The target is Cse2/CasB from Shewanella xiamenensis, a subunit of the type I-E CRISPR Cascade complex.

Target sequence: MSNLSPELSCLRWWQTLFLPAEQLKEHGLQTAPTLYKAQLKRCDSLSAIMLTEGFRALWLSLPTEIIEKATEQDFACWATLAGVLVYVKRDSKQKLAQVAGNKADGDKSVVSELRFAQLQDAKNAEELLRRMRRVLQQVDHEASVIALIKDVQQWFVEHYNFRPERADKRIAVQWAMDYYRAASAKK

Starting minibinder: HREFFRFFDFRDLEEFADEELDRLGEPLAEVLRAIMRLLRQAAERGQRRSTSEIIDEMLDIIDENEPDPDQRHELEEIIAEILRRFQ

Co-folded model of the target and the binder:
């Protein structure tokens, strides 16, 4: 039934959780139950996320082909996205690593190098979820939703399918480039 | 490297922490004490948990205490120094 890309389906799912009902009606969408956000925010593990109504709504919104062909890693990727994206309250044009590197007051980045290094060092989906949530809280829950979807997907591809041979194509290096470019920018 | 502690490193760590506790006022000193309890437990259990897992727990302790940005920065600098000296 759905002919949208899985990324766009995921963006629409996020919009039903966070956009005002008036904006949703303009796009032909209905507000999701408020319980979805509450349940997902309380989950500290992927297995807990996978049992929520909010995650089920995301999963069932995906194109049928994606659902039918999904591997265990694909399923975990969408569960990780459900857990990460519920921590984004406002969509924006800046990628997460860019926002993390921006300087607030003074000459220090919003997210410290210690915390940023922890995100770059995530070795499994549970660490990725925990550390992305931590960064999102520090950036006041505002980052590009579509860029986050792509970032998490790329992270899963690298960790379970194929890690690019070129270092500049690896997600942790791309995050570092965004972070330090933002940290080096004049205010 | 997976090794977080050696026996002698922990004694030096506690001496460093005592100096920082004398410098810090409340509520930051209480947060640092909670961090030191975590590190003592980790040392007693050996290297069952990775350094990365221990760092996550230290950061959670800081965040649970809802520090302002300056307080958060100071505690994170102490953690960074601990990691630099004892890793």
């Amino acid at each position: 039934m759905s002919n949208l890309s899985p990324e766009l389906s995921c963006l629409r799912w996020w919009q039903t959780l966070f956009l005002p009902a008036e904006q949703l009606k303009e796009h032909g969408l209905q507000t999701a139950p408020t319980l979805y956000k509450a349940q997902l925010k309380r989950c500290d593990s992927l297995s807990a996320i996978m049992l929520t109504e909010g995650f089920r709504a995301l999963w069932l919104s995906l194109p049928t082909e994606i659902i039918e062909k999904a591997t265990e890693q694909d399923f975990a990727c969408w569960a990780t996205l459900a857990g990460v994206l519920v921590y984004v309250k406002r969509d924006s044009k800046q990628k997460l690593a860019q926002v993390a590197g921006n300087k607030a007051d003074g000459d220090k980045s919003v997210v410290s190098e210690l915390r940023f290094a922890q995100l770059q060092d995530a070795k499994n989906a549970e660490e990725l979820l925990r550390r992305m949530r931590r960064v999102l809280q520090q950036v006041d829950h505002e980052a590009s939703v579509i860029a986050l979807i792509k970032d998490v997907q790329q992270w899963f591809v690298e960790h379970y399918n194929f890690r690019p041979e070129r270092a500049d194509k690896r997600i942790a290096v791309q995050w570092a480039m965004d972070y330090y470019r933002a940290a080096s920018a004049k205010k | 490297h997976r090794e977080f502690f050696r026996f002698f490193d922990f004694r030096d760590l506690e001496e460093f922490a005592d100096e920082e506790l004398d410098r810090l006022g409340e509520p930051l000193a209480e947060v640092l004490r909670a961090i030191m309890r975590l590190l003592r437990q980790a040392a007693e259990r050996g290297q069952r948990r990775s350094t990365s897992e221990i760092i996550d727990e230290m950061l959670d302790i800081i965040d649970e205490n809802e520090p302002d940005p300056d307080q958060r920065h100071e505690l994170e600098e102490i953690i960074a120094e601990i990691l630099r000296r004892f890793q």

The site is a positively charged, largely helical surface carrying R115, R130, R131 and R134, with L114, Q118 and the loop residues K108 and S112 nearby. The binder meets it with helices 3 and 4. Residues numbered above 100 belong to the target, and all others to the 87-residue binder. Nothing here has been made or tested; structures and binding effects alike are predictions. Each step applies replacements to the template, the best design so far, and is compared with it.

## Step 1: E57D and H73D

E57, in helix 3, only grazes R130, while H73, in helix 4, rests against K108. Replacing both with aspartate is predicted to be beneficial, and the result becomes the template.

D57 forms a salt bridge with R130 and D73 another with K108. D56 gains contacts with R130 and R131, although I79 leaves L114. Better charge pairing probably explains the gain, but the two contributions cannot be separated.

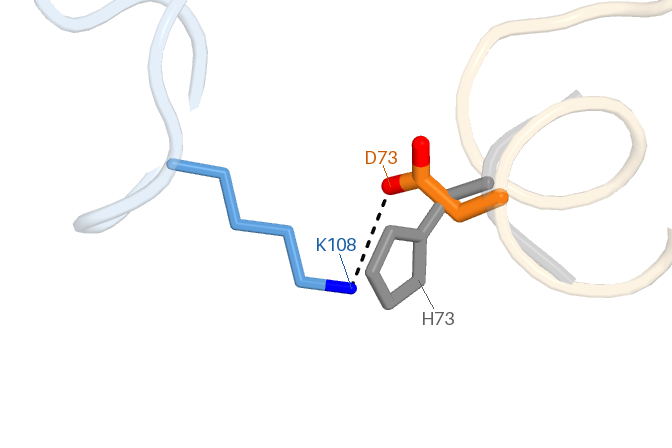
H73D beside target K108, with the old side chain gray, the new one orange and target residues blue. Each close-up shows one of several predicted models, with close polar atoms joined by dashes; the description keeps to bonds found in a majority of the models.

## Step 2: P69K

P69, in helix 4, has no lasting contact with the target. The replacement is predicted to be neutral and is not kept.

K69 only brushes A104 and D105, and the D73 bridge to K108 disappears. In this setting the lysine seems to find no useful partner.

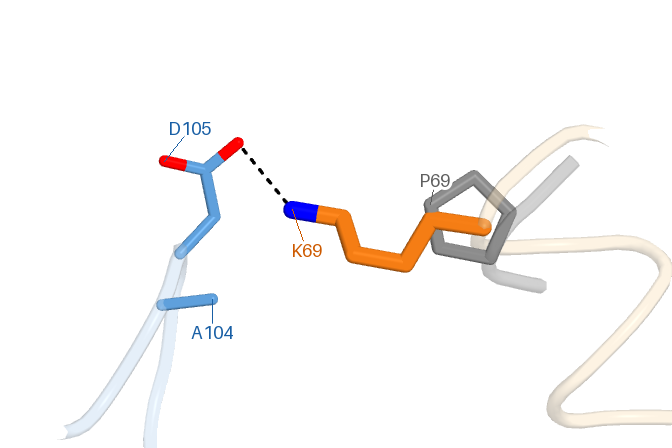
P69K with target A104 and D105.

## Step 3: R72Q

R72, in helix 4, holds its positive charge close to that of R115. Glutamine here is predicted to be beneficial and joins the template.

Q72 hydrogen-bonds to Q138, while D56 loses a backbone hydrogen bond with R130. An uncharged amide plausibly relieves repulsion in this setting while still offering a polar contact.

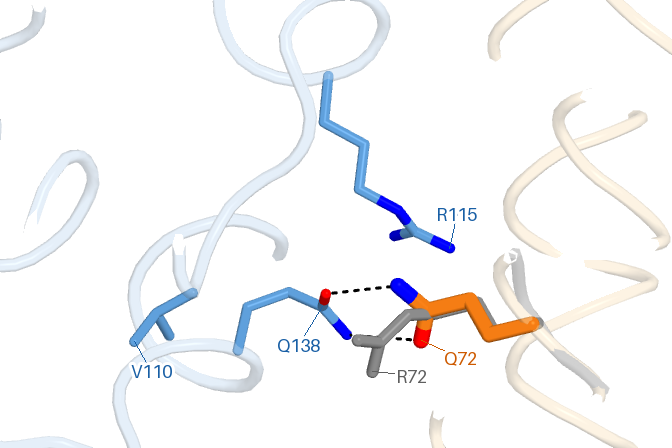
R72Q with target V110, R115 and Q138.

## Step 4: I55T, P69K and E76D

I55, in helix 3, lies against Q118, and P69 has no steady partner. E76, in helix 4, hydrogen-bonds to S112 and both packs and pairs with R115. The combination is predicted to be beneficial, so all three replacements are carried forward.

T55 stays against Q118. K69 now lies on V110 and hydrogen-bonds to the backbone of S109 and V110. D76 keeps the glutamate's interactions and adds packing against S112 and L114. Q72 settles onto R115 and I79 returns to L114, though D73 loses its bridge to K108. The shorter acid may let helix 4 sit closer, bringing the lysine within reach of the loop, but no replacement is isolated.

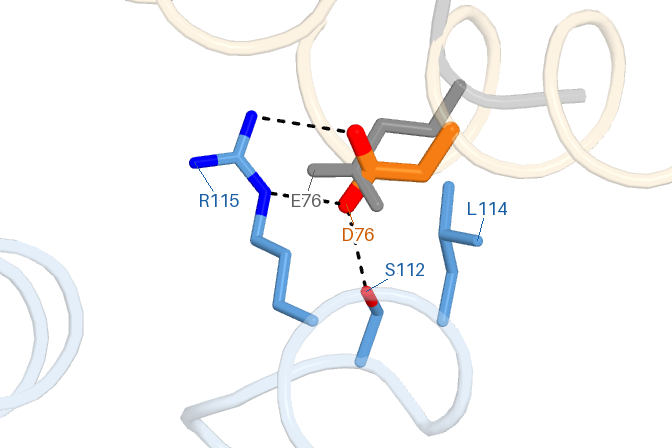
E76D with target S112, L114 and R115.

## Step 5: E14K

E14, in helix 1, makes no steady target contact. Reversing its charge is predicted to be neutral, and the template stands.

K14 is equally unengaged, which probably explains the indifference.

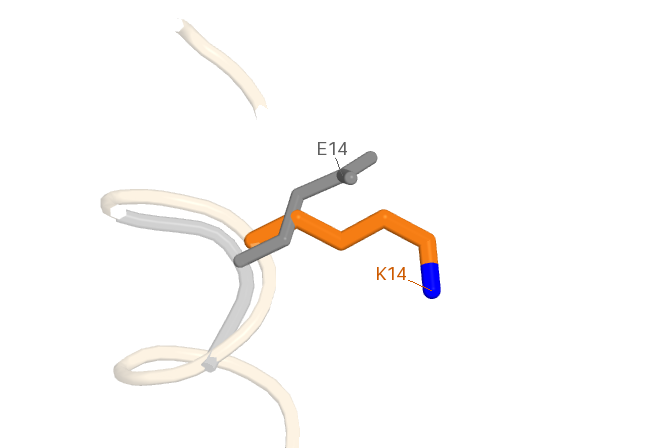
E14K, with no target residue near enough to draw.

## Step 6: L59V, D63Q and K69Q

In helix 3, L59 lies against R115 and R134, and D63 forms a salt bridge with R115. K69 holds the loop at S109 and V110. The prediction is strongly deleterious, and the set is dropped.

V59 still touches both arginines, but Q63 trades the salt bridge for a hydrogen bond and packing. Q69 keeps the V110 backbone bond, loses S109 and packs against A104, while D56 stops packing against R131. Losing the charge opposite R115 is a plausible cause, possibly compounded by the smaller valine.

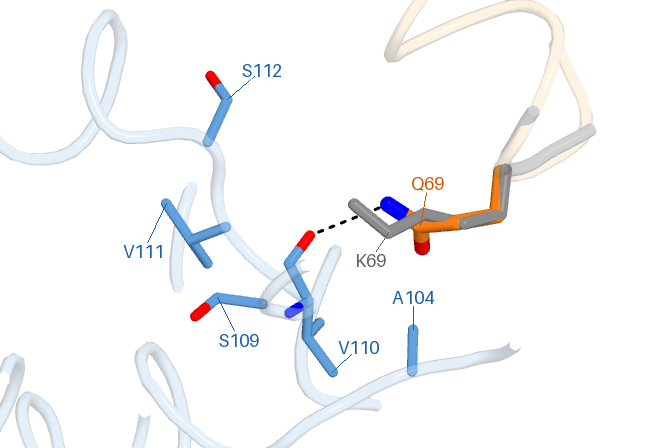
K69Q with target A104, S109, V110, V111 and S112.

## Step 7: H1S and P27N

H1, at the binder's N-terminus, touches K123; P27, in helix 2, has no regular contact. Together the replacements are predicted to be neutral, and neither is retained.

Neither new residue engages the target, suggesting that the K123 contact is worth little.

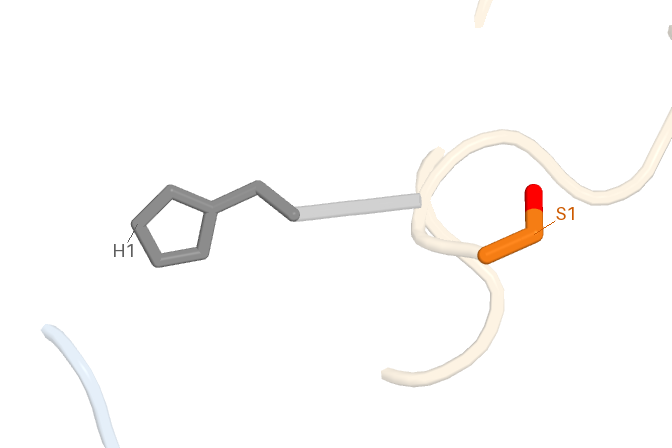
H1S, with the old binder overlaid on the new pose and no target residue near enough to draw.

## Step 8: H1L, D60K and D73T

H1 touches K123 and D73 rests against K108, while D60, in helix 3, forms salt bridges with R130 and R134. This step is predicted to be strongly deleterious and is discarded.

L1 leaves the target and T73 stays against K108, which gains a bridge to E77. K60 only grazes R134. Nearby, D56 loses its Q118 hydrogen bond and its packing against R130 and R131, and approaches the like-charged E127. Placing a positive charge among arginines is the likeliest cause, though D60K is not tried alone.

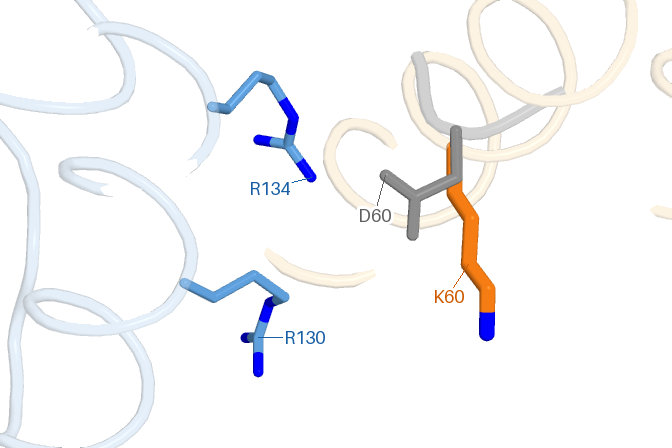
D60K with target R130 and R134.

## Step 9: H1S and G25D

H1 lies against K123, and the loop residue G25 has no steady partner. A neutral effect is predicted, leaving the template as it is.

S1 and D25 both stay clear of the target. Extra negative charge seems to offer little without a partner.

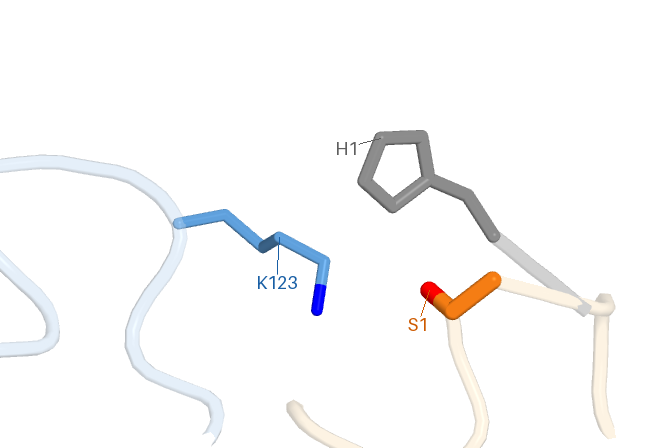
H1S with target K123.

## Step 10: K69R, Q72R and D73N

K69 binds the S109–V110 backbone, Q72 touches R115 and hydrogen-bonds to Q138, and D73 lies against K108. The net effect is predicted to be neutral, and the replacements are not adopted.

R69 gives up the backbone bonds and rests on A104, N73 stays against K108, and D76 leaves L114. R72 brings back the like-charge approach to R115 but packs against both R115 and Q138. That packing may compensate, though the contacts do not really explain why these losses are tolerated.

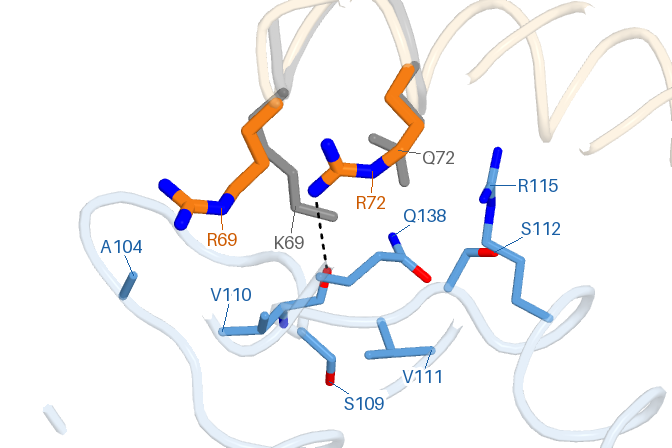
K69R and Q72R with target A104, the S109–S112 loop, R115 and Q138.

## Step 11: D63E

D63 pairs with R115. Lengthening it by one methylene is predicted to be deleterious, so aspartate stays.

E63 keeps that bridge and also packs and pairs with R134, while Q72 loses its hydrogen bond to Q138. The longer acid may disturb the local fit, but the contacts alone do not account for the decline. An added salt bridge is no guarantee of improvement.

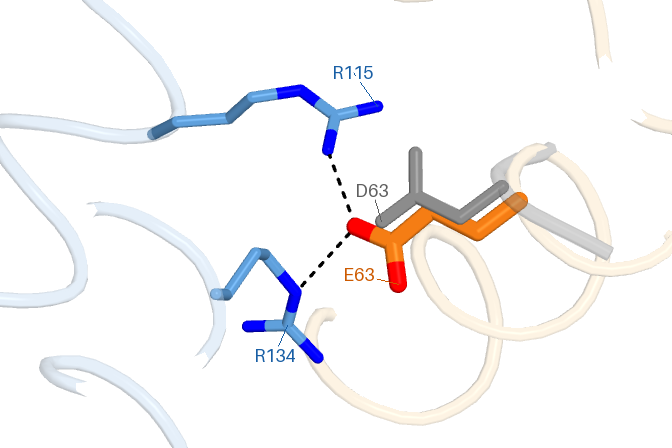
D63E with target R115 and R134.

## Step 12: D57A and D76E

D57 pairs with R130, and D76 sits against S112, L114 and R115. The pair of replacements is predicted to be strongly deleterious and is set aside.

A57 scarcely reaches R130. E76 keeps the S112 hydrogen bond and R115 bridge but no longer packs against S112 or L114. K69 loses its packing on V110 and Q72 on R115, while D73 exchanges packing for a bridge to K108. A lost charge pair and a looser helix 4 probably both contribute.

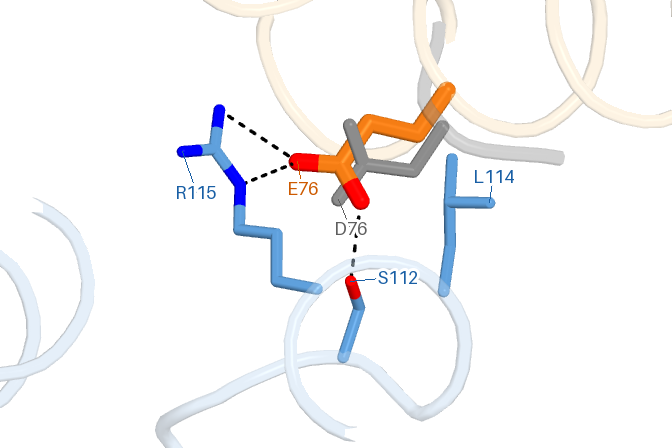
D76E with target S112, L114 and R115.

## Step 13: I62L, D63E and Q72I

I62, in helix 3, grazes R115, D63 pairs with it, and Q72 contacts both R115 and Q138. A strongly deleterious effect is predicted, and the template is unchanged.

L62 remains marginal, E63 again bridges R115 and R134, and E77 gains a bridge to K108. I72 cannot hydrogen-bond through its side chain and hardly reaches either former partner. Since D63E alone costs less, one or both of the other replacements probably add to the loss.

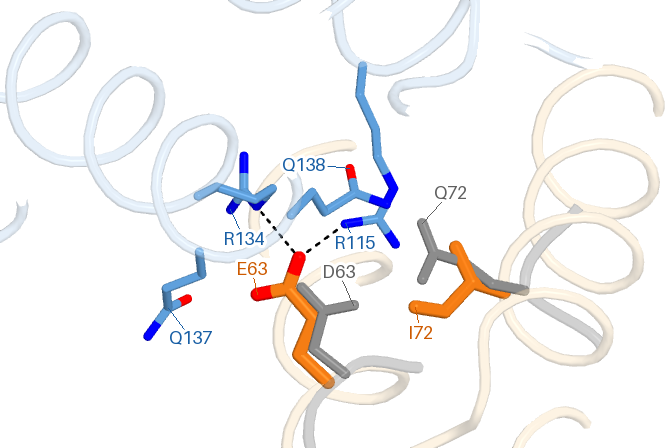
D63E and Q72I with target R115, R134, Q137 and Q138.

## Step 14: T55V, D63N and A80M

T55 lies against Q118, D63 pairs with R115, and A80, in helix 4, just reaches L114. These replacements are predicted to be deleterious and are not kept.

V55 preserves the Q118 contact and M80 packs against L114, but N63 offers R115 only a hydrogen bond. The missing charge may outweigh the added packing, consistent with step 6.

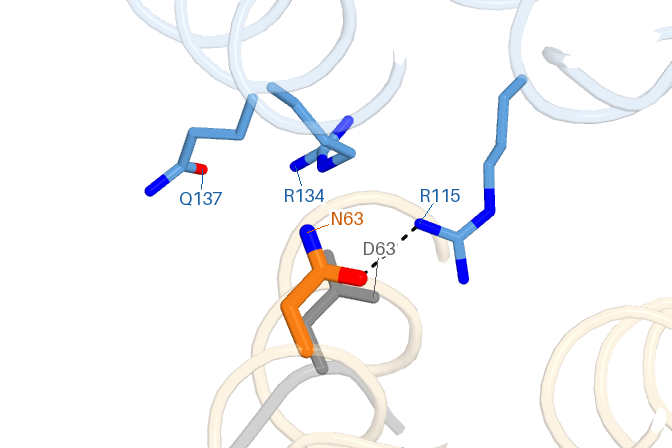
D63N with target R115, R134 and Q137.

## Step 15: R2N, F8S and R48P

These three loop residues have no steady target contacts. The outcome is predicted to be neutral, and none of the replacements is carried forward.

The new residues also stay out of the interface, presumably why even such large chemical changes make little difference.

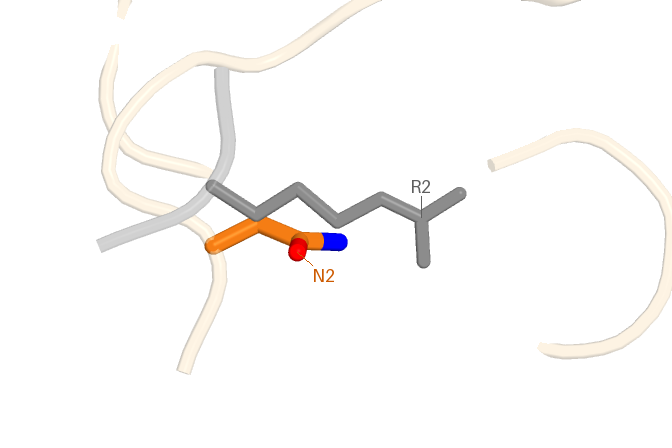
R2N, with no target residue near enough to draw.

## Step 16: R37E

R37, in helix 2, does not engage the target. Its charge reversal is predicted to be neutral, so the template stays.

E37 finds no partner either. As with E14K, charge away from the interface appears to matter little.

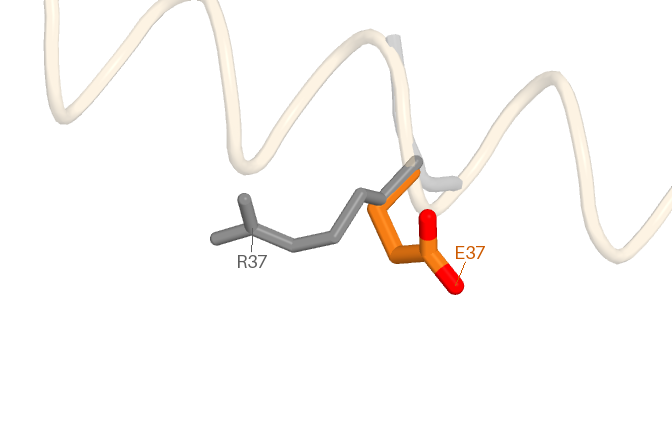
R37E, with no target residue near enough to draw.

## Step 17: Q72L and D73I

Q72 contacts R115 and Q138, and D73 rests against K108. The two hydrophobic replacements are predicted to be deleterious and are dropped.

I73 still touches K108, but L72 only brushes R115 and Q138, and K69 loses its hold on S109 and V110. As in step 13, a branched hydrocarbon at 72 seems poorly suited to these polar neighbours, although its effect is not isolated.

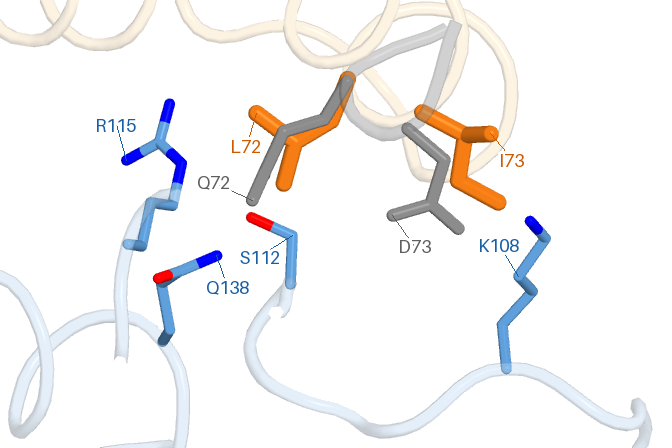
Q72L and D73I with target K108, S112, R115 and Q138.

## What the predictions favor

The best design is the template from step 4, carrying I55T, E57D, P69K, R72Q, H73D and E76D. It is predicted to be far better than the start, with a confidently modelled interface.

Final sequence: HREFFRFFDFRDLEEFADEELDRLGEPLAEVLRAIMRLLRQAAERGQRRSTSEITDDMLDIIDENEPDKDQQDELDEIIAEILRRFQ

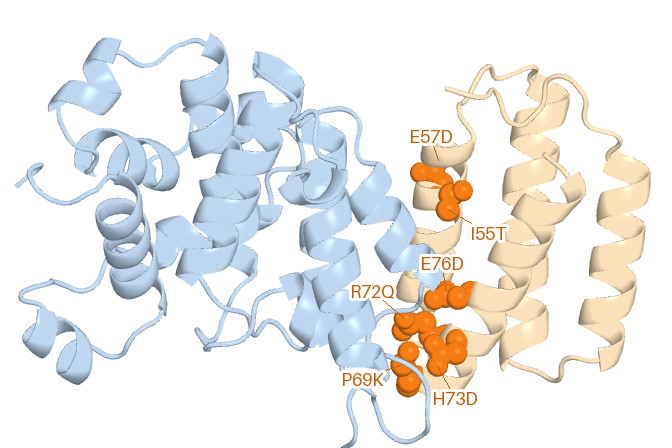
The final complex, with the target pale blue, the binder pale orange and side chains that differ from the start as orange spheres.

The predictions favor short acids facing the target's arginines. On helix 3, D56 pairs with R130, R131 and R134, D57 with R130, D60 with R130 and R134, and D63 with R115. On helix 4, D76 pairs with R115 and fits against S112 and L114. Around these, S52 hydrogen-bonds to Q118 and R131, T55 rests on Q118, L59 packs against R115 and R134, and I79 meets L114.

Position 72 suits a polar side chain that reaches Q138, with glutamine the best supported. K69 can bind the S109–V110 backbone, but its value seems to depend on its neighbours. D73 lies against K108 without a dependable salt bridge.

The clearest thing to avoid is replacing D63, since even glutamate is predicted to be deleterious. Evidence from combined replacements also argues against lysine at 60, alanine at 57, glutamate at 76 and branched hydrophobic residues at 72. The positions tried in helices 1 and 2 and the binder's loops offer no predicted gain.